# Mutating a minibinder against a bacterial DUF3892 protein

## The starting design

The starting design is a helical minibinder of 69 residues that sits against the strands and neighbouring loops of its target, a bacterial DUF3892 domain-containing protein. All structures and binding outcomes here come from computation, and none has been measured.

Target sequence: MPDVQVTCINKLNRNSSHEGITHLGGAKWKWTRTEVIQSIEAKTNTFYTYVNGRRADVRVVQGANGKYLRTYADNVPNDNLLALPECP

Starting binder: SLERELREIFRILEKSGSMEEAKKALAERFPIYEDPAFRSALLGFQSGAISREEFRRRLRAALRRVRSQ

Co-folded model of the target and the binder:
């Protein structure tokens, strides 16, 4: 199961929260939020961030307005995805 | 043949200038594109998580699996 580093995101708006993240990506790839969620739930890929020397894993979170993605380290959520630059 | 299809998929990936071009070309021409194992392996390759040779092995296995069904 390929373990994929996420290095960029796209958001609906500059100030969007995690629920506004529309894409996750890297240098040569970009998947929609839906594609990433489907892969995580089907257990076909895992995704992580590496920020300030610390790994955090991407998880699916059930929000009031639907599923979204957020990173966790030691079962504690963090804002690593929001800290990433915009994908091209 | 399986090997011909494998070569054509690599050709498409190498010629495409963007993720969207590659996705469109593969999805329209190769039913294997909808296979979860293939999509996972392709992402692994494009992200650098797996090597070209590992991707080739996984693609070949997926093609064999689909053809045997």
């Amino acid at each position: 199961m390929p373990d994929v580093q996420v290095t960029c995101i796209n958001k609906l708006n500059r100030n969007s929260s995690h629920e506004g993240i529309t894409h996750l990506g890297g240098a040569k790839w970009k998947w929609t939020r839906t594609e990433v969620i489907q892969s995580i739930e089907a257990k076909t890929n895992t995704f992580y961030t590496y920020v300030n020397g610390r790994r955090a894993d991407v998880r699916v979170v059930q929000g009031a307005n639907g599923k979204y993605l957020r990173t966790y380290a030691d079962n504690v959520p963090n804002d690593n995805l929001l800290a990433l630059p915009e994908c091209p | 043949s399986l090997e011909r299809e494998l070569r054509e998929i690599f050709r498409i990936l190498e010629k495409s200038g963007s993720m969207e071009e590659a996705k469109k070309a593969l999805a329209e021409r190769f039913p294997i594109y909808e296979d979860p194992a293939f999509r996972s392996a392709l992402l692994g390759f494009q992200s650098g998580a797996i090597s070209r040779e590992e991707f080739r092995r996984r693609l070949r296995a997926a093609l064999r699996r689909v053809r045997s069904q």

The binder's third helix runs through the middle of the interface. From it, L43 nestles among target V4, W29, W31 and F47, S47 rests on target V4, and S40 hydrogen-bonds to the target loop at T44 and N45. Binder R39, also on helix 3, and K23, on helix 2, form salt bridges with target E35. Binder M19 lies against target W29, while binder I50 and R58 meet target P2.

Each variant is compared with the working design, meaning the best design so far.

## R58I

Is binding to the target enhanced by R58I?

Prediction: No, it is essentially unaltered.

Binder R58, on helix 4, leans on target P2, whereas isoleucine makes no lasting contact with the target. That contact therefore seems to contribute little. The working design keeps R58.

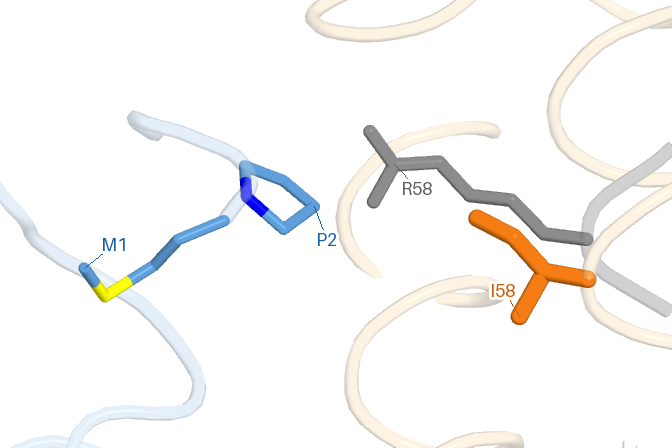
R58I beside target M1 and P2, with the old side chain in gray, the new one in orange and target residues in blue. Throughout, dashed lines are the polar contacts of just the one model drawn; some don't hold up in repeat predictions, and the text doesn't count them.

## S40E

Say we put S40E into the binder. Gain, loss, or no real change in binding?

Prediction: A large loss.

Binder S40 fits against target T44 and hydrogen-bonds to its backbone, while both the serine's side chain and its backbone bond to target N45. With glutamate, the binder has no reliably modelled position. The longer, charged side chain probably cannot fit this close polar arrangement.

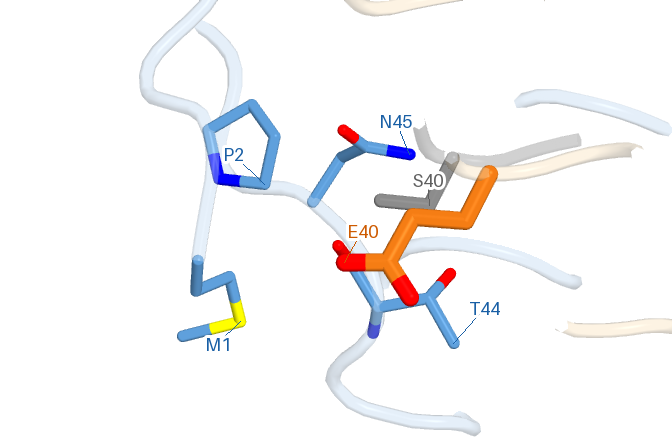
S40E with target M1, P2, T44 and N45.

## S47M

Would dropping S47M from the panel mean missing a better binder?

Prediction: No, drop it; binding is expected to decline.

Binder S47 lies against V4 on a target strand, and methionine leaves the binding arrangement uncertain. Although a nonpolar group suits a valine neighbour, this one may be too long for the space.

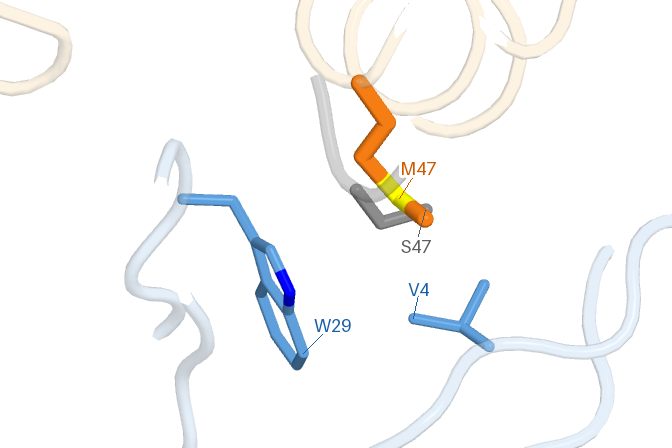
S47M near target V4 and W29.

## R58Q

Does R58Q enhance binding to the target?

Prediction: No, binding stays about the same.

Glutamine, like isoleucine, gives up the arginine's contact with target P2. A polar and a nonpolar replacement are both tolerated, suggesting that neither this contact nor the positive charge matters much.

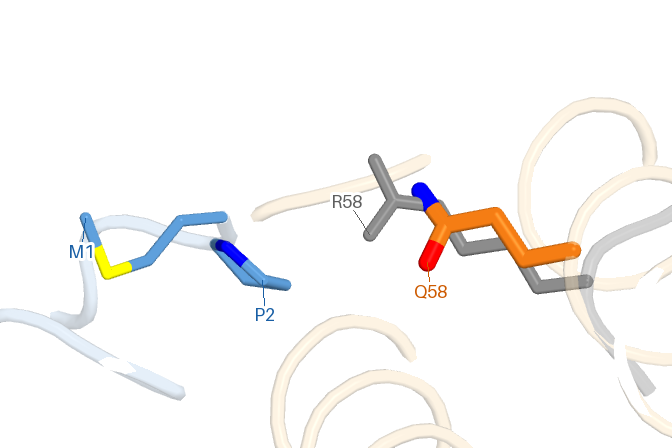
R58Q beside target M1 and P2.

## R39E

Suppose the binder carries R39E. Gain, loss, or no real change?

Prediction: Loss, by a wide margin.

Binder R39 pairs with E35 on a target helix. Reversing its charge yields no dependable model of the complex, plausibly because attraction between opposite charges becomes repulsion between acidic side chains.

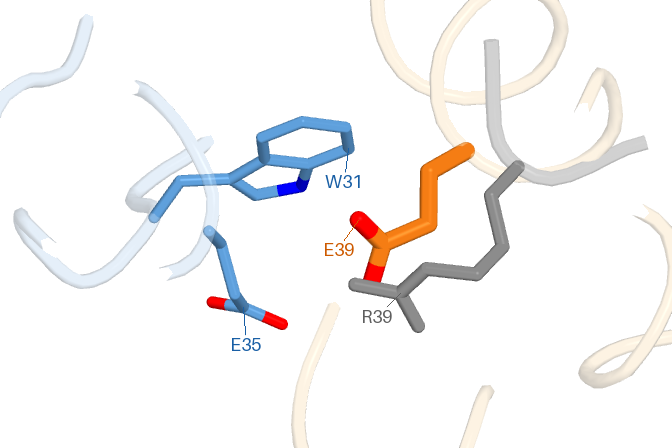
R39E laid onto the earlier design's pose, with target W31 and E35.

## L43A

If we set L43A aside, do we miss a better binder?

Prediction: No, computed binding falls sharply.

Binder L43 fills the hydrophobic patch formed by target V4, W29, W31 and F47. With alanine, the binder cannot be placed with confidence. A methyl group is probably too short to reach these residues, leaving a gap at the heart of the interface.

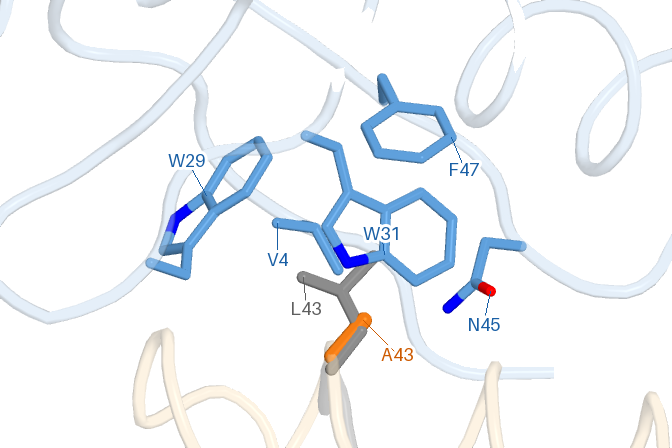
L43A laid onto the earlier design's pose, among target V4, W29, W31, N45 and F47.

## A49K

Is binding enhanced by the A49K variant?

Prediction: No, it is greatly diminished.

Binder A49, in the loop after helix 3, only grazes target P2 and D3. Lysine might seem a partner for the acidic D3, yet no convincing complex emerges. Its length or charge may be hard to accommodate so near the target surface.

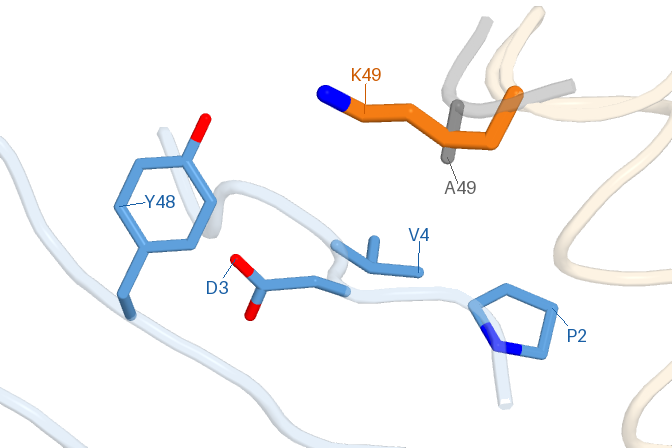
A49K with target P2, D3, V4 and Y48.

## S40I

Say we introduce S40I. Does binding rise, fall or hold steady?

Prediction: It falls steeply.

Isoleucine lacks the hydroxyl that serine offers to the target loop at T44 and N45, and the binder's placement becomes uncertain. Since glutamate also fares badly, the site appears to need something small that can hydrogen-bond.

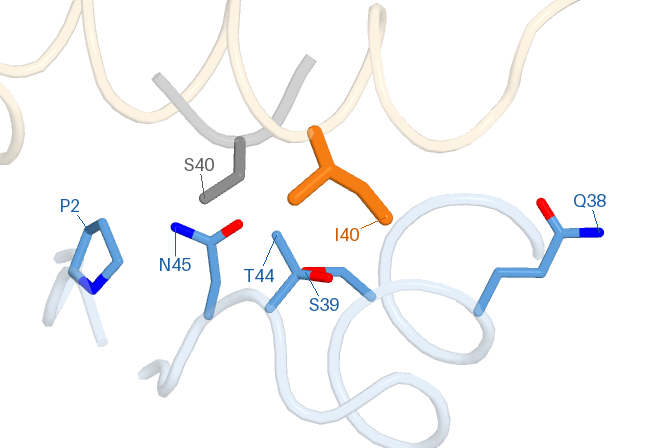
S40I with target P2, Q38, S39, T44 and N45.

## M19Y

Would leaving out M19Y mean missing a better binder?

Prediction: Yes, keep it; modelled binding is far better.

Binder M19, on helix 2, contacts target W29. Tyrosine keeps that contact, extends to target K30 and hydrogen-bonds to the K30 backbone. The benefit likely comes from a broad ring that covers more of the strand, together with the added polar bond. M19Y enters the working design.

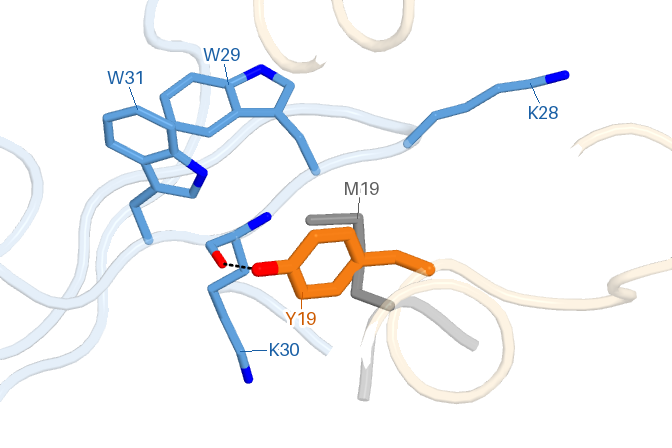
M19Y alongside target K28, W29, K30 and W31.

## R39F

Does adding R39F enhance binding?

Prediction: No, it is much diminished.

Phenylalanine cannot reproduce the arginine's salt bridge to target E35, and no trustworthy bound arrangement is found. Both an acidic and an aromatic replacement do poorly, so repulsion alone is an unlikely explanation. Arginine's positive charge or flexible reach seems useful here.

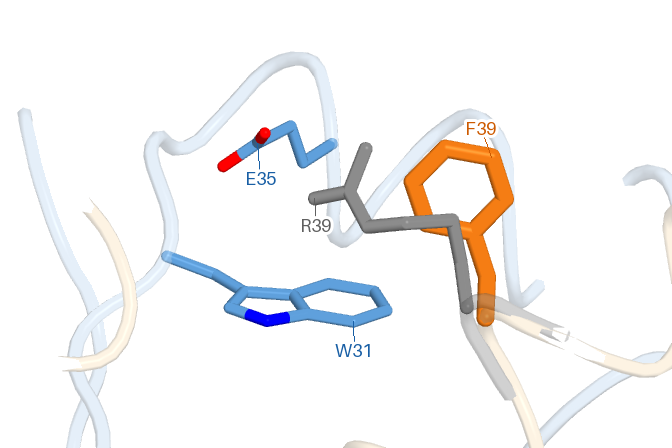
R39F near target W31 and E35.

## L43E

Say we build L43E into the binder. Gain, loss, or no real change?

Prediction: A heavy loss.

A carboxylate replaces the leucine lodged among target V4, W29, W31 and F47, and the modelled complex becomes unreliable. Burying a charge among nonpolar groups is generally costly. Together with L43A, this suggests that the position needs both bulk and hydrophobicity.

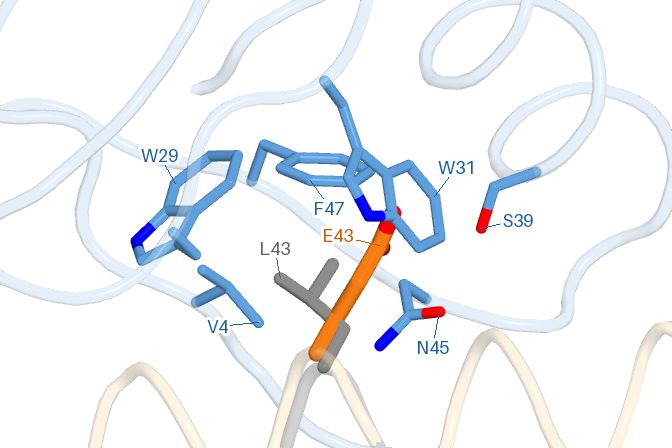
L43E laid onto the earlier design's pose, with target V4, W29, W31, S39, N45 and F47.

## S47A

If S47A comes off the panel, do we lose a better binder?

Prediction: Yes, keep it; it is expected to bind better.

In the working design, binder S47 touches target V4 and W29, while alanine touches just V4. Contacts shift elsewhere too. Binder S18 now meets target K28, binder Y19 forms a backbone-to-backbone hydrogen bond with K28, and binder S40 gains a hydrogen bond to target T44. Meanwhile, Y19 loses its packing and hydrogen bond with target K30, and binder R39 loses its salt bridge to target E35.

Removing a hydroxyl beside a nonpolar surface may let the binder settle more comfortably, though no single contact clearly explains the gain. The working design now carries M19Y+S47A.

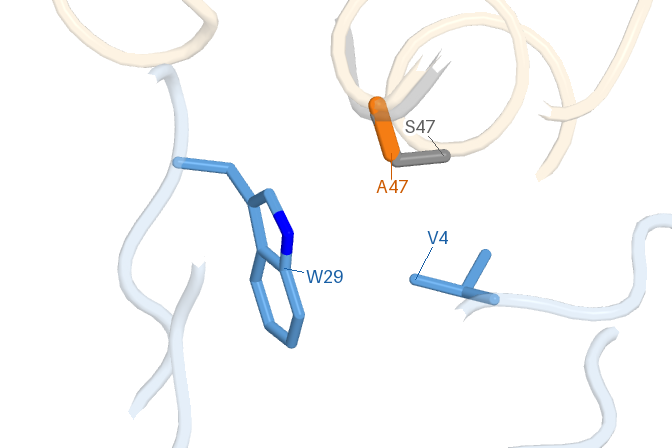
S47A beside target V4 and W29.

## G17S

Is binding to the target enhanced by G17S?

Prediction: No, it is strongly diminished.

Binder G17 sits in a loop and just brushes target K28. Serine holds no steady contact, and its neighbour S18 comes away from K28. Binder S40 also trades a hydrogen bond to target T44 for one to that residue's backbone. Glycine permits backbone angles that other residues resist, so the loop's shape may depend on it.

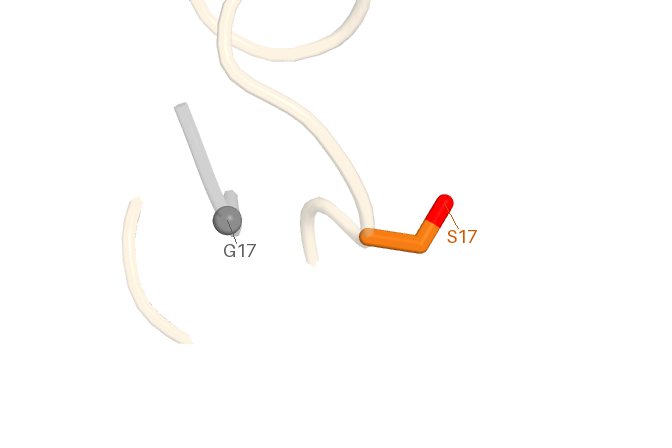
G17S with the old binder laid onto the new pose and no target residue close enough to draw.

## G17D

Suppose we make G17D. Gain, loss, or no real change in binding?

Prediction: A large loss.

Aspartate likewise finds no steady partner, binder S18 again leaves target K28, and binder S40 makes the same trade. Binder Y19 gains a hydrogen bond to target W31, and binder K23 regains a salt bridge to target E35. These additions apparently cannot make up for disturbing the loop.

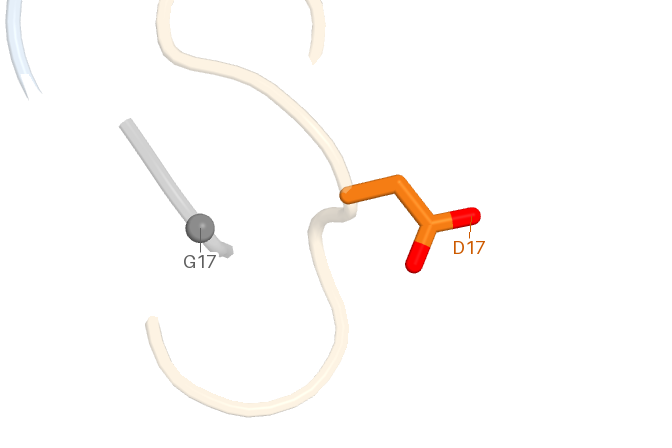
G17D with the old binder superimposed on the new pose and no target residue near enough to show.

## G17Y

Would discarding G17Y mean overlooking a better binder?

Prediction: No, drop it; expected binding is far weaker.

Tyrosine loses glycine's faint touch on target K28 and gains nothing lasting. The contacts alone do not explain so large a decline. With small, acidic and aromatic replacements all faring badly, a need for glycine's backbone freedom is a reasonable inference. G17 stays.

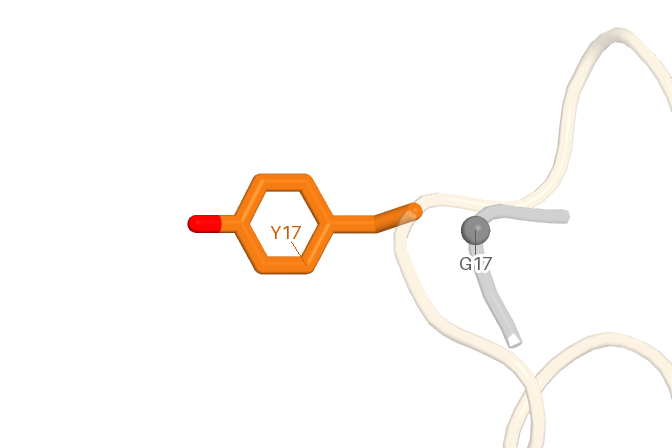
G17Y with the old binder laid onto the new pose and no target residue within drawing range.

## G44D

Does the G44D variant enhance binding?

Prediction: No, it is severely diminished.

Binder G44, next to L43 on helix 3, makes only glancing contact with target P2 and V4. Aspartate leaves the binder without a well-defined placement. Having no side chain here probably lets the helix approach closely, whereas aspartate would push a charge toward nonpolar neighbours.

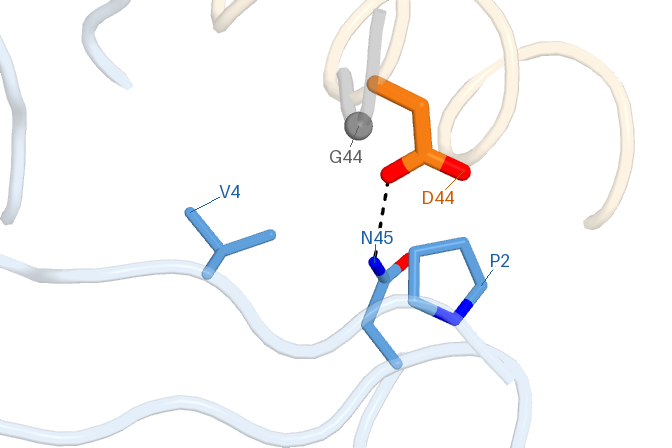
G44D near target P2, V4 and N45.

## A47V

Say we add A47V. Does binding rise, fall or hold steady?

Prediction: It falls a long way.

Binder A47 fits against target V4, but with valine no reliable complex is modelled. Valine branches close to the backbone and is less suited to a helix than alanine. Given that methionine also does poorly here, limited room is the likelier explanation.

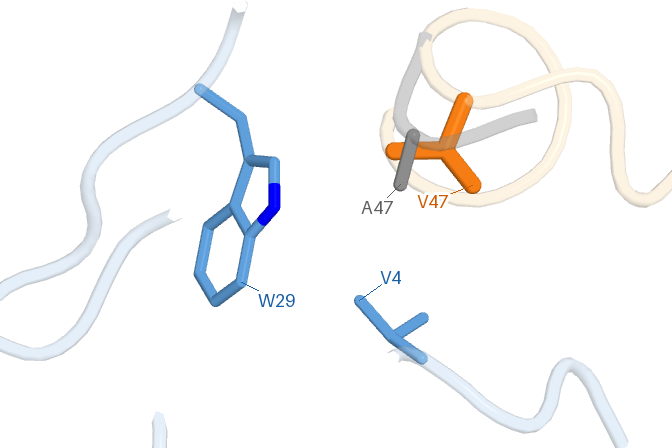
A47V beside target V4 and W29.

## Q46F

Would dropping Q46F mean missing a better binder?

Prediction: Yes, keep it; computed binding improves.

Binder Q46, on helix 3, scarcely reaches target K28. Phenylalanine rests against that lysine, and neighbouring binder A47 gains contact with target W29. An aromatic ring suits the hydrocarbon stretch of a lysine and probably extends the packed surface. Q46F joins the working design.

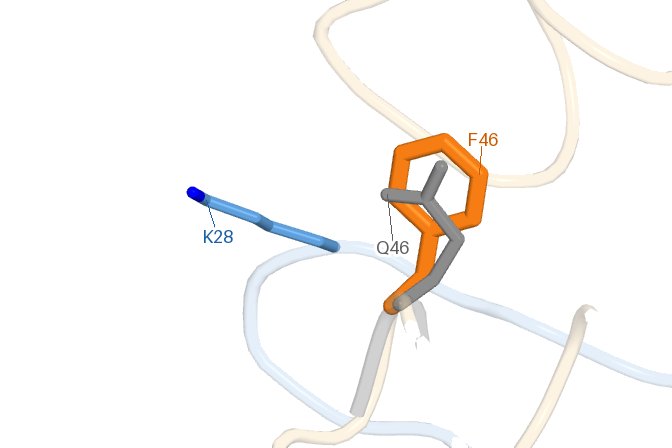
Q46F beside target K28.

## The final design: M19Y+S47A+Q46F

The best design overall carries M19Y+S47A+Q46F. It is predicted to bind far better than the starting design, and its interface is modelled with confidence.

Final binder: SLERELREIFRILEKSGSYEEAKKALAERFPIYEDPAFRSALLGFFAGAISREEFRRRLRAALRRVRSQ

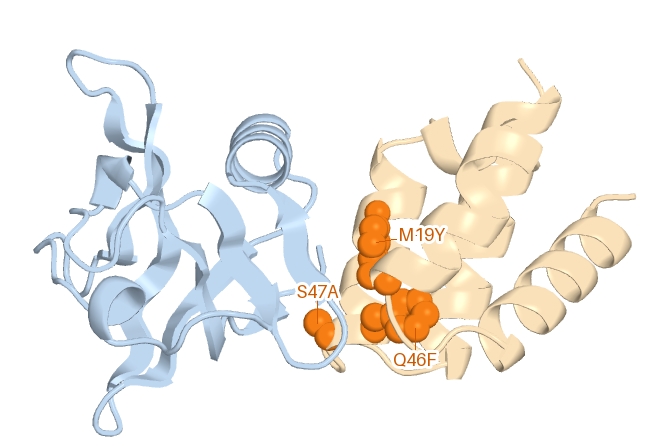
The whole final complex, with the target in pale blue, the binder in pale orange and the side chains of M19Y+S47A+Q46F as orange spheres.

## What this target wants from a binder

The predictions favor a substantial hydrophobic side chain at binder position 43, where leucine meets target V4, W29, W31 and F47. They also favor a small hydrogen-bonding residue at binder position 40, where serine engages target T44 and N45. Around this centre, aromatic rings are preferred at binder position 19, against target W29 and W31, and at binder position 46, against target K28.

Other binder positions do best when small: alanine at 47 and 49, and glycine at 17 and 44. Sparse contact does not mean that a position is free to change. Binder R39 is preferred to either replacement tried, although its salt bridge is absent from the final model, while binder position 58 tolerates both isoleucine and glutamine.

On the binder, the predictions argue against shrinking or charging L43, enlarging position 40 or 47, placing larger charged groups at 44 or 49, and replacing the loop glycine at 17.